Side-chain recognition between an antibody Fv and RecX

The target was the regulatory protein RecX from Candidatus Roizmanbacteria, or possibly one domain of it: MTKKPLNEIKEYLIFITDRYLGVRPRSIKEMRDYYARKLKRYNLSDEETQTLIEERIISLLATSLLDDEAFARWYVAEKSHFKHRGTIRLLIELKRKGIPDELIEQALSTKEEQDVDIIKHLLLTKYRSYNMNSLIERQRAQNGLLRRGFSFRDIKTALEENDPEE

The starting antibody Fv was: VH: QVQLVQSGAEVKKPGSSVKVSCKASGYNFTDSYMNWVRQAPGQGLEWMGEIYPEKGKTYYNEKFKAKATITADKSTSTAYMELSSLRSEDTAVYYCARESDFYISPMAYWGQGTTVTVSS VL: DIQMTQSPSSLSASVGDRVTITCRASQDIIYFLNWYQQKPGKAPKLLIYYIDALESGVPSRFSGSGSGTDFTFTISSLQPEDIATYFCQQQANLPLTFGGGTKVEIK

Predicted starting complex, target first:
């Protein structure tokens, strides 16, 4: 439990910041949580820890290295297009990343692909071999789509259009 | 912003019908589901059904399928629920409720409620 | 239909007490669980959606937790203005269904 000079701790925080931001964009909350985890090794008081964290966050905001509005737009585009996540899951994940509701609404409004169309794509690819006339297999597909963050209504719409009545 | 204004309280005799209105403003009426929820005196909440105004597509809770008829008028941004063959057990407060476009499903916006009293 | 069993049906607590309400679904509803507050003579008010997300303007003393079929709503420090009936509601499938409600009173 050796006391470290404050300037060495600040230099450490700068170093780990460059690596963490180099991987992908981060929310303000993600950055705070990261600093809190890394600072545990220094046996600091809660006040000392929060002061160090807030000083770093202020600096990163001033240089636009943190920007929750830009992060939210990136997250929606990235996870919708490449991971086929539905709007509900994107909302939940952005809330947990500390993004304010207004910024989440703005980001979700920029989605290029509609949830129904993403579901139809998944039905033709991931669920291609499922028998949708089987109650068990249909329920498994629906639950998988619900976990991805699609609404039951969009799922129902996609199933009706993908398998029209005789 | 988003506002749902319902028609006023009604006192009705058994066997009659009533039509409750819910006028929407502050959002695109046709792009979201409008829900109807009832609450009998001293009781919990029961979902009655919904309408998607753009296509007029409805879905009813089976419990209320023979009792309620849900409609919408796109030109006036107004949803309606008509209750037929009223009985004393239909005495309740009836709410319209709308989902948020971004939250998809949580009923975030509620009308003030319409009290329907059925007495002989 | 997905049945929602809420308990207790009523409770009394003192100002400052921690209040816990539980809700159980008859089948897996994943994270499609909402909580509403209703004061006498008023429409229900959405407090929490999708288990643990607070609606805008809702005080941080309200929280939710759980997964699958078992969910919990908590008021960390009961305030006089929290006198109300609280409802859980599932959004995983139609018909939408509510718990029976929990009436919260101050001793």
């Amino acid at each position: 439990m050796t006391k470290k000079p404050l300037n060495e701790i600040k230099e450490y925080l700068i170093f780990i910041t460059d690596r963490y931001l180099g991987v992908r964009p981060r929310s303000i909350k993600e950055m705070r949580d990261y600093y809190a985890r890394k600072l545990k090794r220094y046996n600091l008081s809660d006040e000392e820890t929060q002061t160090l964290i807030e000083e770093r966050i202020i600096s990163l905001l001033a240089t636009s290295l943190l920007d929750d509005e830009a992060f939210a737009r990136w997250y929606v585009a990235e996870k919708s297009h490449f991971k086929h996540r539905g709007t509900i899951r994107l909302l939940i994940e952005l809330k947990r990343k500390g993004i304010p509701d207004e910024l989440i609404e703005q980001a979700l409004s920029t989605k290029e692909e509609q949830d129904v169309d993403i579901i139809k794509h998944l039905l033709l690819t991931k669920y291609r071999s499922y028998n949708m006339n089987s109650l068990i297999e249909r329920q498994r597909a629906q639950n998988g789509l619900l976990r991805r963050g699609f609404s039951f209504r969009d799922i129902k719409t996609a199933l009706e259009e993908n398998d029209p009545e005789e | 912003q988003v506002q749902l204004v319902q028609s006023g309280a009604e006192v009705k005799k058994p066997g009659s019908s009533v039509k409750v209105s819910c006028k929407a403003s502050g959002y695109n009426f046709t792009d979201s589901y409008m829900n109807w929820v009832r609450q009998a005196p001293g009781q919990g909440l029961e979902w009655m059904g919904e309408i998607y105004p753009e296509k007029g597509k409805t879905y009813y809770n089976e419990k209320f399928k023979a009792k309620a008829t849900i409609t919408a008028d796109k030109s006036t941004s107004t949803a309606y629920m008509e209750l037929s063959s009223l009985r004393s057990e239909d005495t309740a407060v009836y709410y319209c409720a709308r989902e948020s476009d971004f939250y998809i499903s949580p009923m975030a916006y509620w009308g003030q409620g319409t009290t329907v009293t059925v007495s002989s | 239909d997905i049945q929602m069993t809420q308990s207790p049906s009523s409770l009394s607590a003192s100002v400052g007490d921690r209040v816990t309400i539980t809700c159980r679904a008859s089948q897996d509803i994943i994270y499609f669980l909402n909580w509403y507050q209703q004061k006498p003579g008023k429409a229900p008010k959405l407090l929490i959606y999708y288990i643990d997300a607070l609606e805008s303007g809702v005080p941080s003393r309200f929280s939710g937790s759980g997964s699958g079929t078992d969910f919990t709503f908590t008021i960390s420090s009961l305030q006089p203005e929290d006198i109300a009936t609280y409802f859980c509601q599932q959004q995983a499938n139609l018909p939408l269904t509510f718990g029976g409600g929990t009436k919260v009173e101050i001793k």

The site was largely helical, with hydrophobic Ile88, Ile92, Leu146 and Phe152 set among basic Lys95, Arg96, Arg147 and Arg153. Antibody residues carry the label HC (heavy chain) or LC (light chain), unlabelled residues belong to the target, and numbering is sequential along each chain. All structures and binding outcomes here came from computation, and none was measured. Each candidate was built on the current lead, initially the starting Fv, and compared with it.

The first candidate changed HC tyrosine 33 to arginine, LC aspartate 28 to serine and LC alanine 92 to threonine. It was predicted to be severely damaging. HC Arg33 placed a positive charge beside Arg153, where the tyrosine had packed, and LC Ser28 gave up a salt bridge to Arg147. Both probably suited this basic surface poorly.

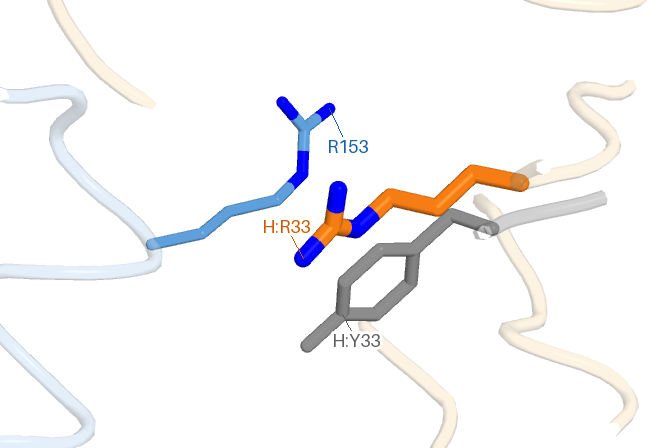
HC tyrosine 33 to arginine beside Arg153, with the old side chain gray, the new one orange and target residues blue. In every panel, a dashed line is a polar contact in that particular model; the text counts only contacts that most of the models share.

Next came LC isoleucine 30 to valine, LC phenylalanine 32 to tyrosine and LC asparagine 93 to glutamine. Computed binding went up, and this became the current lead. LC Tyr32 kept the ring's packing against Ile88 and Leu146, while its hydroxyl added hydrogen bonds to the backbone of Leu146 and Phe150. Those bonds were a plausible source of the gain, though not tested alone. The other substitutions, in CDR-L1 and CDR-L3, preserved existing contacts.

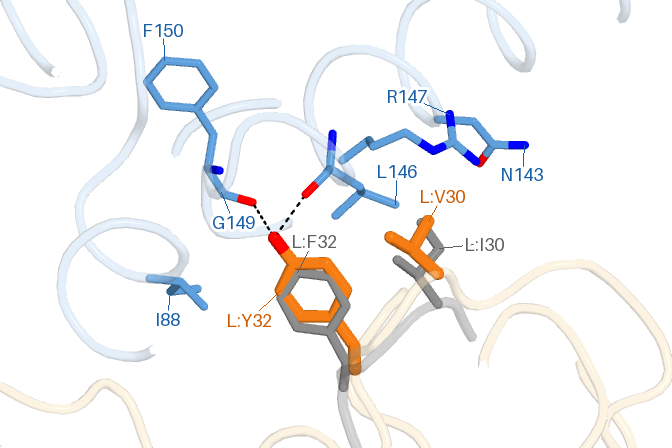
LC phenylalanine 32 to tyrosine and isoleucine 30 to valine, with Ile88, Leu146, Arg147 and Phe150.

Changing HC tyrosine 33 to tryptophan, HC aspartate 101 to serine and LC tyrosine 31 to phenylalanine was predicted to be tolerated, with no clear gain, so the lead stayed. HC Trp33 still lay against Arg153. LC Phe31 lost the hydrogen bonds to the backbone of Leu146, Arg147 and Gly149, but held Ile92 and Arg147 and reached Ile88. Extra packing may have offset the missing hydroxyl.

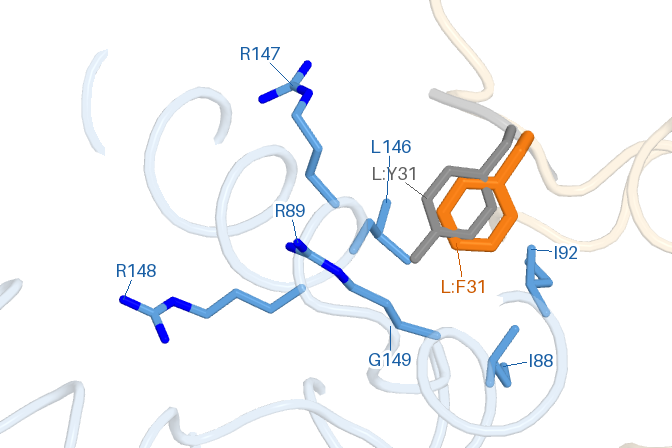
LC tyrosine 31 to phenylalanine, with Ile88, Ile92, Leu146, Arg147 and Gly149.

HC glutamate 99 to lysine, LC tyrosine 50 to leucine and LC leucine 54 to isoleucine were together expected to hurt. The charge reversal in CDR-H3 removed a salt bridge to Arg153, a likely cost. In CDR-L2, LC Leu50 retained Ile88 and Ile92 but no longer reached Leu91.

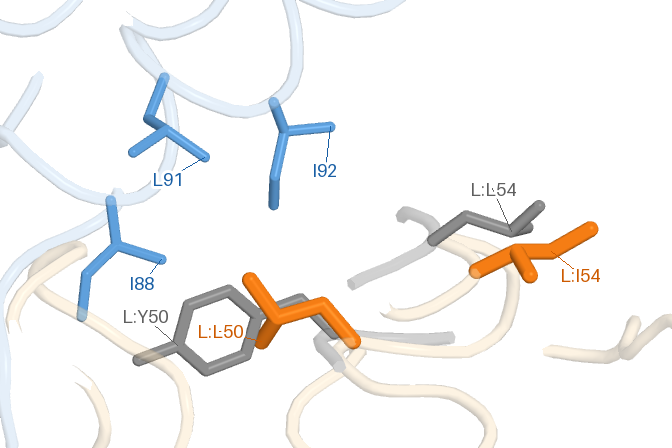
LC tyrosine 50 to leucine and leucine 54 to isoleucine, with Ile88, Leu91 and Ile92.

Another candidate combined HC tyrosine 103 to aspartate, LC tyrosine 31 to tryptophan and LC tyrosine 50 to glutamine. The calculation strongly disfavored it. HC Asp103 gained a salt bridge to Arg153 and a hydrogen bond to Ser151. However, LC Trp31 lost both Ile92 and the backbone hydrogen bonds, and LC Gln50 put a polar amide against Ile88 and Ile92. These changes apparently outweighed the new pairing.

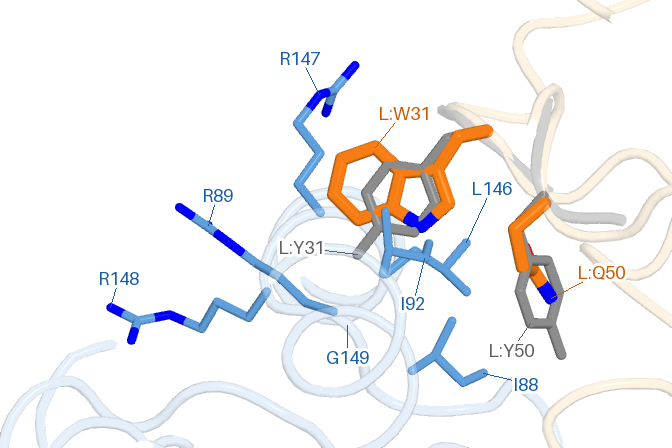
LC tyrosine 31 to tryptophan and tyrosine 50 to glutamine, with Ile88, Arg89, Ile92 and Arg147.

With HC tyrosine 103 to proline, LC tyrosine 31 to lysine and LC tyrosine 50 to phenylalanine, computed binding fell sharply. LC Lys31 kept none of the tyrosine's contacts, perhaps because a flexible cation was a poor replacement for a ring next to Arg147. LC Phe50 still covered Ile88 and Ile92, and HC Pro103 met Thr87.

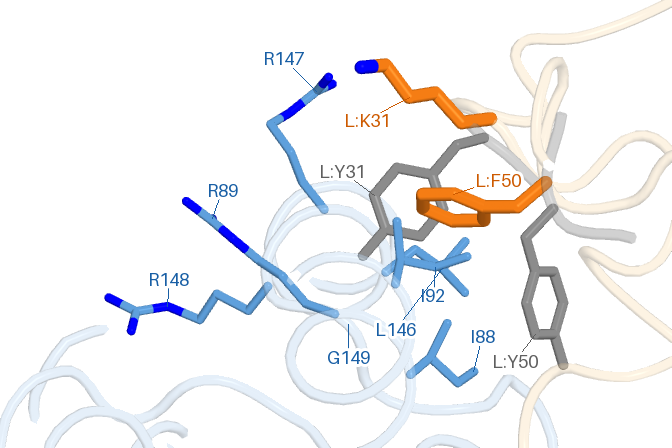
LC tyrosine 31 to lysine and tyrosine 50 to phenylalanine, with Ile88, Ile92 and Arg147.

Substitution of HC lysine 57 to tyrosine, HC phenylalanine 102 to asparagine and LC glutamine 91 to tryptophan was predicted to diminish binding. A positive charge near Lys156 was removed, and LC Trp91 added Ile88 to its contact with Phe152. Yet HC Asn102 only grazed Glu105, where the ring had packed, and LC Tyr31 stopped packing against Arg147. The added bulk may have disturbed the neighboring fit.

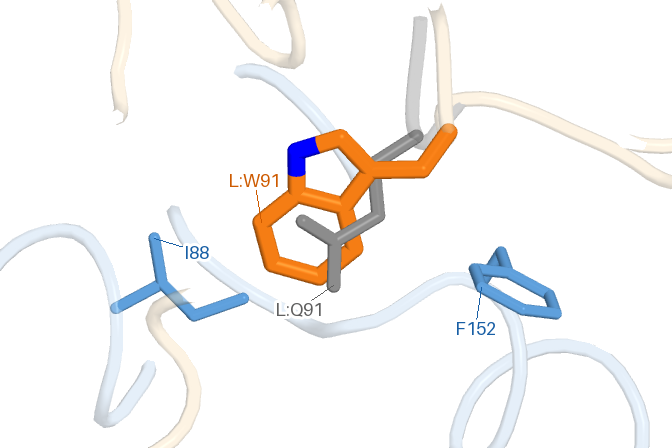
LC glutamine 91 to tryptophan, with Ile88 and Phe152.

The calculation disfavored a candidate carrying HC phenylalanine 102 to tyrosine, LC tyrosine 50 to arginine and LC leucine 94 to phenylalanine. LC Arg50 lost Ile88 and Leu91, and LC Tyr31 lost its hydrogen bonds to Leu146 and Arg147. HC Tyr102 left Glu105. LC Phe94 spread from Phe152 onto Arg153 and Lys156, apparently without compensating.

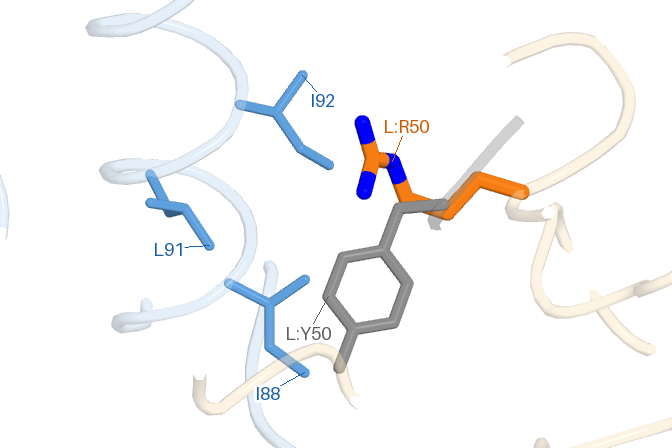
LC tyrosine 50 to arginine, with Ile88, Leu91 and Ile92.

HC tyrosine 33 to aspartate, LC glutamine 27 to leucine and LC leucine 96 to tyrosine were jointly predicted to be damaging. HC Asp33 formed a salt bridge to Arg153, but the one from HC Glu50 disappeared, so the arginine merely changed partners. Meanwhile LC Tyr96 lost the leucine's contact with Phe152.

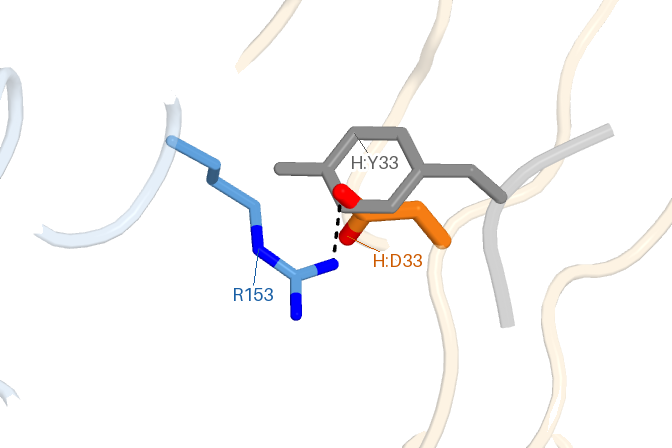
HC tyrosine 33 to aspartate, beside Arg153.

After HC glutamate 50 to tyrosine, HC phenylalanine 102 to tyrosine and LC aspartate 28 to leucine, computed binding went down. Salt bridges to Arg153 and Arg147 gave way to packing on Phe152 and Asn143, probably a poor exchange on a basic site. HC Tyr102 made no lasting contact, and HC Asp101 came near the similarly charged Glu105.

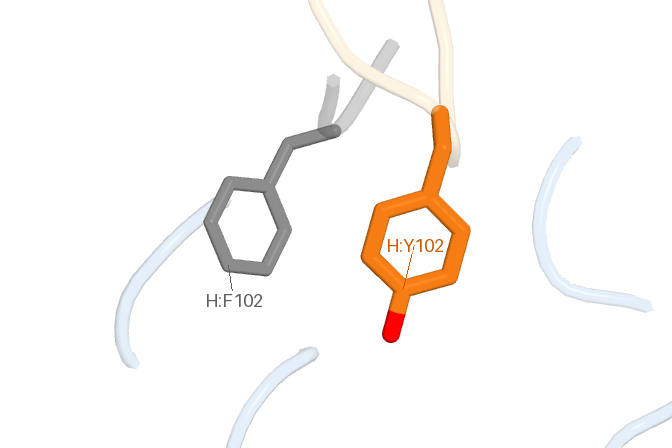
HC phenylalanine 102 to tyrosine, with the earlier binder laid onto the new pose and no target residue close enough to draw.

A further candidate changed HC tyrosine 103 to threonine, LC tyrosine 50 to glutamate and LC leucine 54 to isoleucine. It was expected to hurt badly. The model could not place this Fv reliably, so its contacts offered no explanation. Putting a carboxylate where LC Tyr50 had covered Ile88, Leu91 and Ile92 was one possible cause.

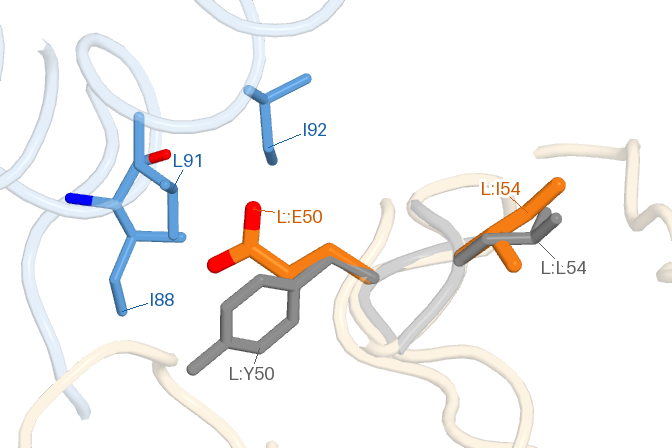
LC tyrosine 50 to glutamate and leucine 54 to isoleucine, laid onto the earlier design's pose, with Ile88, Leu91 and Ile92.

HC tyrosine 103 to histidine, LC aspartate 52 to proline and LC leucine 94 to isoleucine left computed binding about level, and the lead was retained. HC Tyr103 had only brushed Leu91, and LC Ile94 preserved the contact with Phe152. LC Pro52 surrendered a salt bridge to Arg96, suggesting that this pair contributed little.

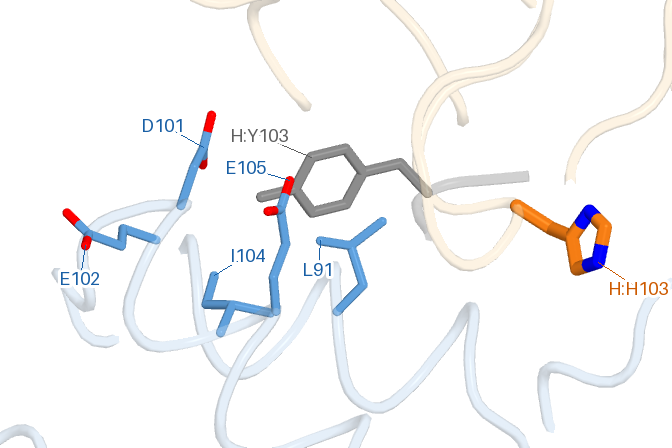
HC tyrosine 103 to histidine, with target Leu91, Asp101, Glu102, Ile104 and Glu105.

The combination of HC isoleucine 104 to valine, LC alanine 53 to leucine and LC leucine 96 to tryptophan was predicted to boost binding, and it became the current lead. LC Leu53 reached Ile92 as well as Lys95, while nearby LC Tyr49, in the framework, gained packing and a hydrogen bond with Lys95. LC Trp96 stayed against Phe152, whereas HC Val104 withdrew from Ile88. Fuller coverage around Ile92 and Lys95 may have helped, but no substitution was isolated.

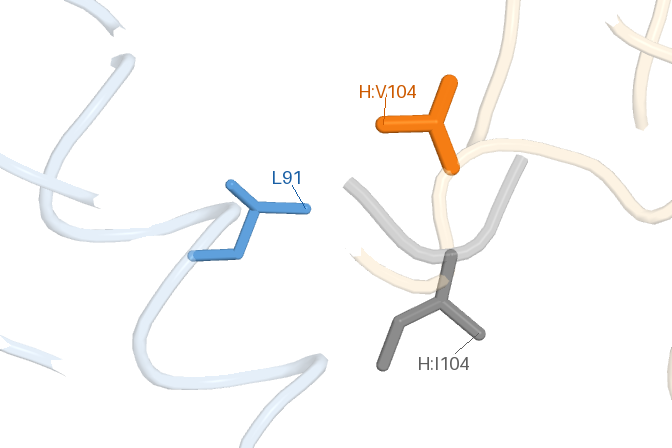
HC isoleucine 104 to valine near Leu91, with the earlier binder laid onto the new pose.

Changing HC tyrosine 33 to glycine, HC phenylalanine 102 to valine and LC leucine 53 to aspartate was predicted to diminish binding greatly. The smaller HC side chains let go of Arg153 and Glu105, although HC Tyr52 picked up the arginine. LC Asp53 lost Ile92 and touched Lys95 without forming a salt bridge. The overall loss of packing was the likely cost.

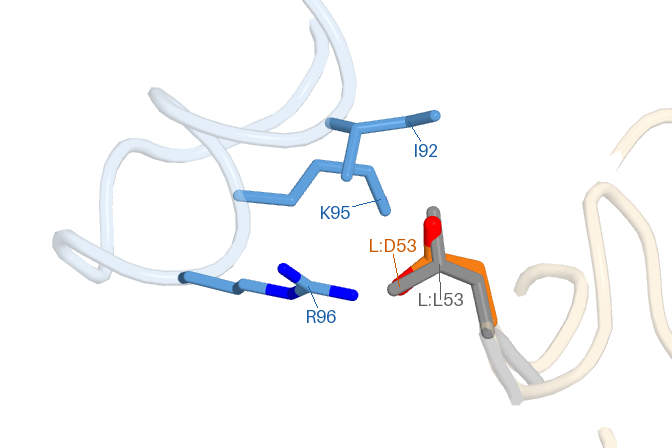
LC leucine 53 to aspartate, with Ile92, Lys95 and Arg96.

Computed binding dropped steeply with HC glutamate 99 to leucine, LC valine 30 to isoleucine and LC tyrosine 50 to proline. HC Leu99 could not pair with Arg153, LC Ile30 missed Leu146, and LC Pro50 lost Ile88. LC Tyr49 also released Lys95, perhaps because the adjacent proline reshaped the loop.

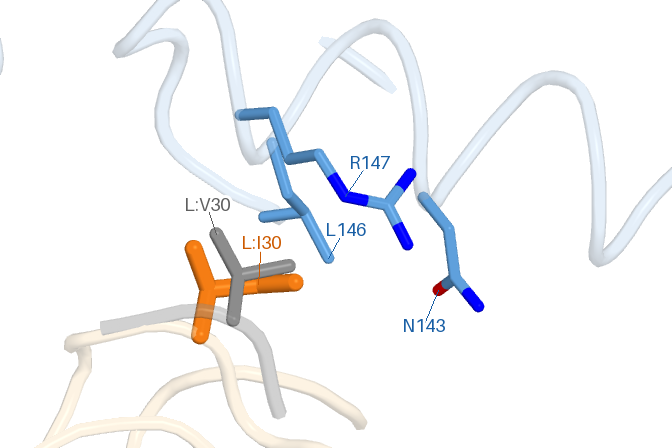
LC valine 30 to isoleucine, with Asn143, Leu146 and Arg147.

HC phenylalanine 102 to leucine, LC leucine 53 to alanine and LC tryptophan 96 to phenylalanine were together disfavored by the calculation. HC Leu102 still met Glu105, but LC Ala53 fell short of Ile92 and LC Phe96 left Phe152. HC Tyr103 also lost its packing on Ile88. Thinner hydrophobic coverage plausibly accounted for the decline.

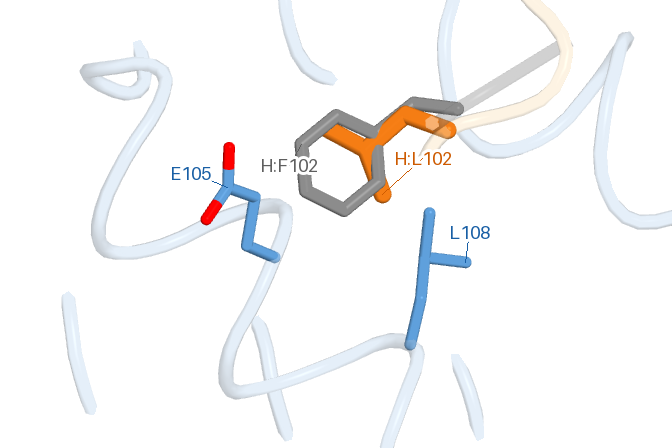
HC phenylalanine 102 to leucine, with Glu105 and Leu108.

A candidate with LC tyrosine 31 to histidine, LC tyrosine 32 to phenylalanine and LC tyrosine 49 to phenylalanine was expected to hurt. The rings kept most of their packing, although LC His31 lost Arg147. Their hydrogen bonds to Lys95 and to the backbone between Leu146 and Phe150 all vanished, suggesting that the hydroxyls mattered collectively.

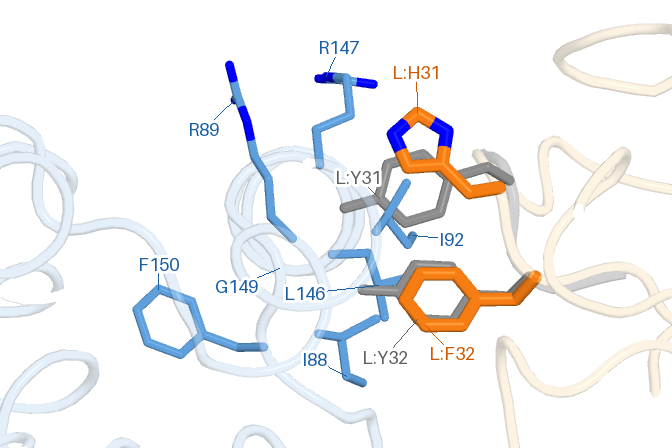
LC tyrosine 31 to histidine and tyrosine 32 to phenylalanine, with Ile88, Ile92, Leu146, Arg147 and Phe150.

The best design overall carried HC Val104 and LC Val30, Tyr32, Leu53, Gln93 and Trp96. It was predicted to bind far better than the starting Fv, with a confidently modelled interface: VH: QVQLVQSGAEVKKPGSSVKVSCKASGYNFTDSYMNWVRQAPGQGLEWMGEIYPEKGKTYYNEKFKAKATITADKSTSTAYMELSSLRSEDTAVYYCARESDFYVSPMAYWGQGTTVTVSS VL: DIQMTQSPSSLSASVGDRVTITCRASQDIVYYLNWYQQKPGKAPKLLIYYIDLLESGVPSRFSGSGSGTDFTFTISSLQPEDIATYFCQQQAQLPWTFGGGTKVEIK

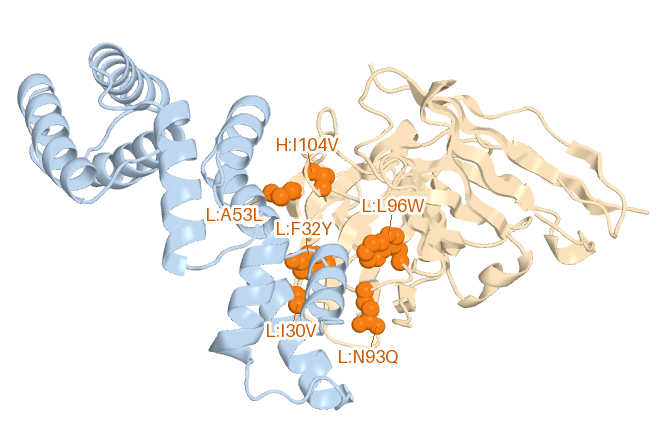
The final complex, with the target pale blue, the binder pale orange and side chains that differ from the start as orange spheres.

Because substitutions came in groups, the preferences at single positions remained inferences. The predictions favored a binder that covered the hydrophobic patches while satisfying the polar groups around them. This meant tyrosines at LC 31 and 32 along the Leu146 to Phe150 backbone, with phenylalanine tolerated at LC 31. It also meant LC Tyr49, Tyr50 and Leu53 across Lys95, Ile88 and Ile92, leucine or isoleucine at LC 94 and tryptophan at LC 96 against Phe152, and HC Phe102 beside Glu105. Arg153 was best met by HC Glu50 and Glu99 with an aromatic ring at HC 33, and Arg147 by LC Asp28, whereas the salt bridge to Arg96 appeared dispensable. The calculations argued against positive charges near Arg147 or Arg153, removal of their acidic partners, replacement of LC Tyr50, and smaller side chains that left Ile92 or Phe152 less covered.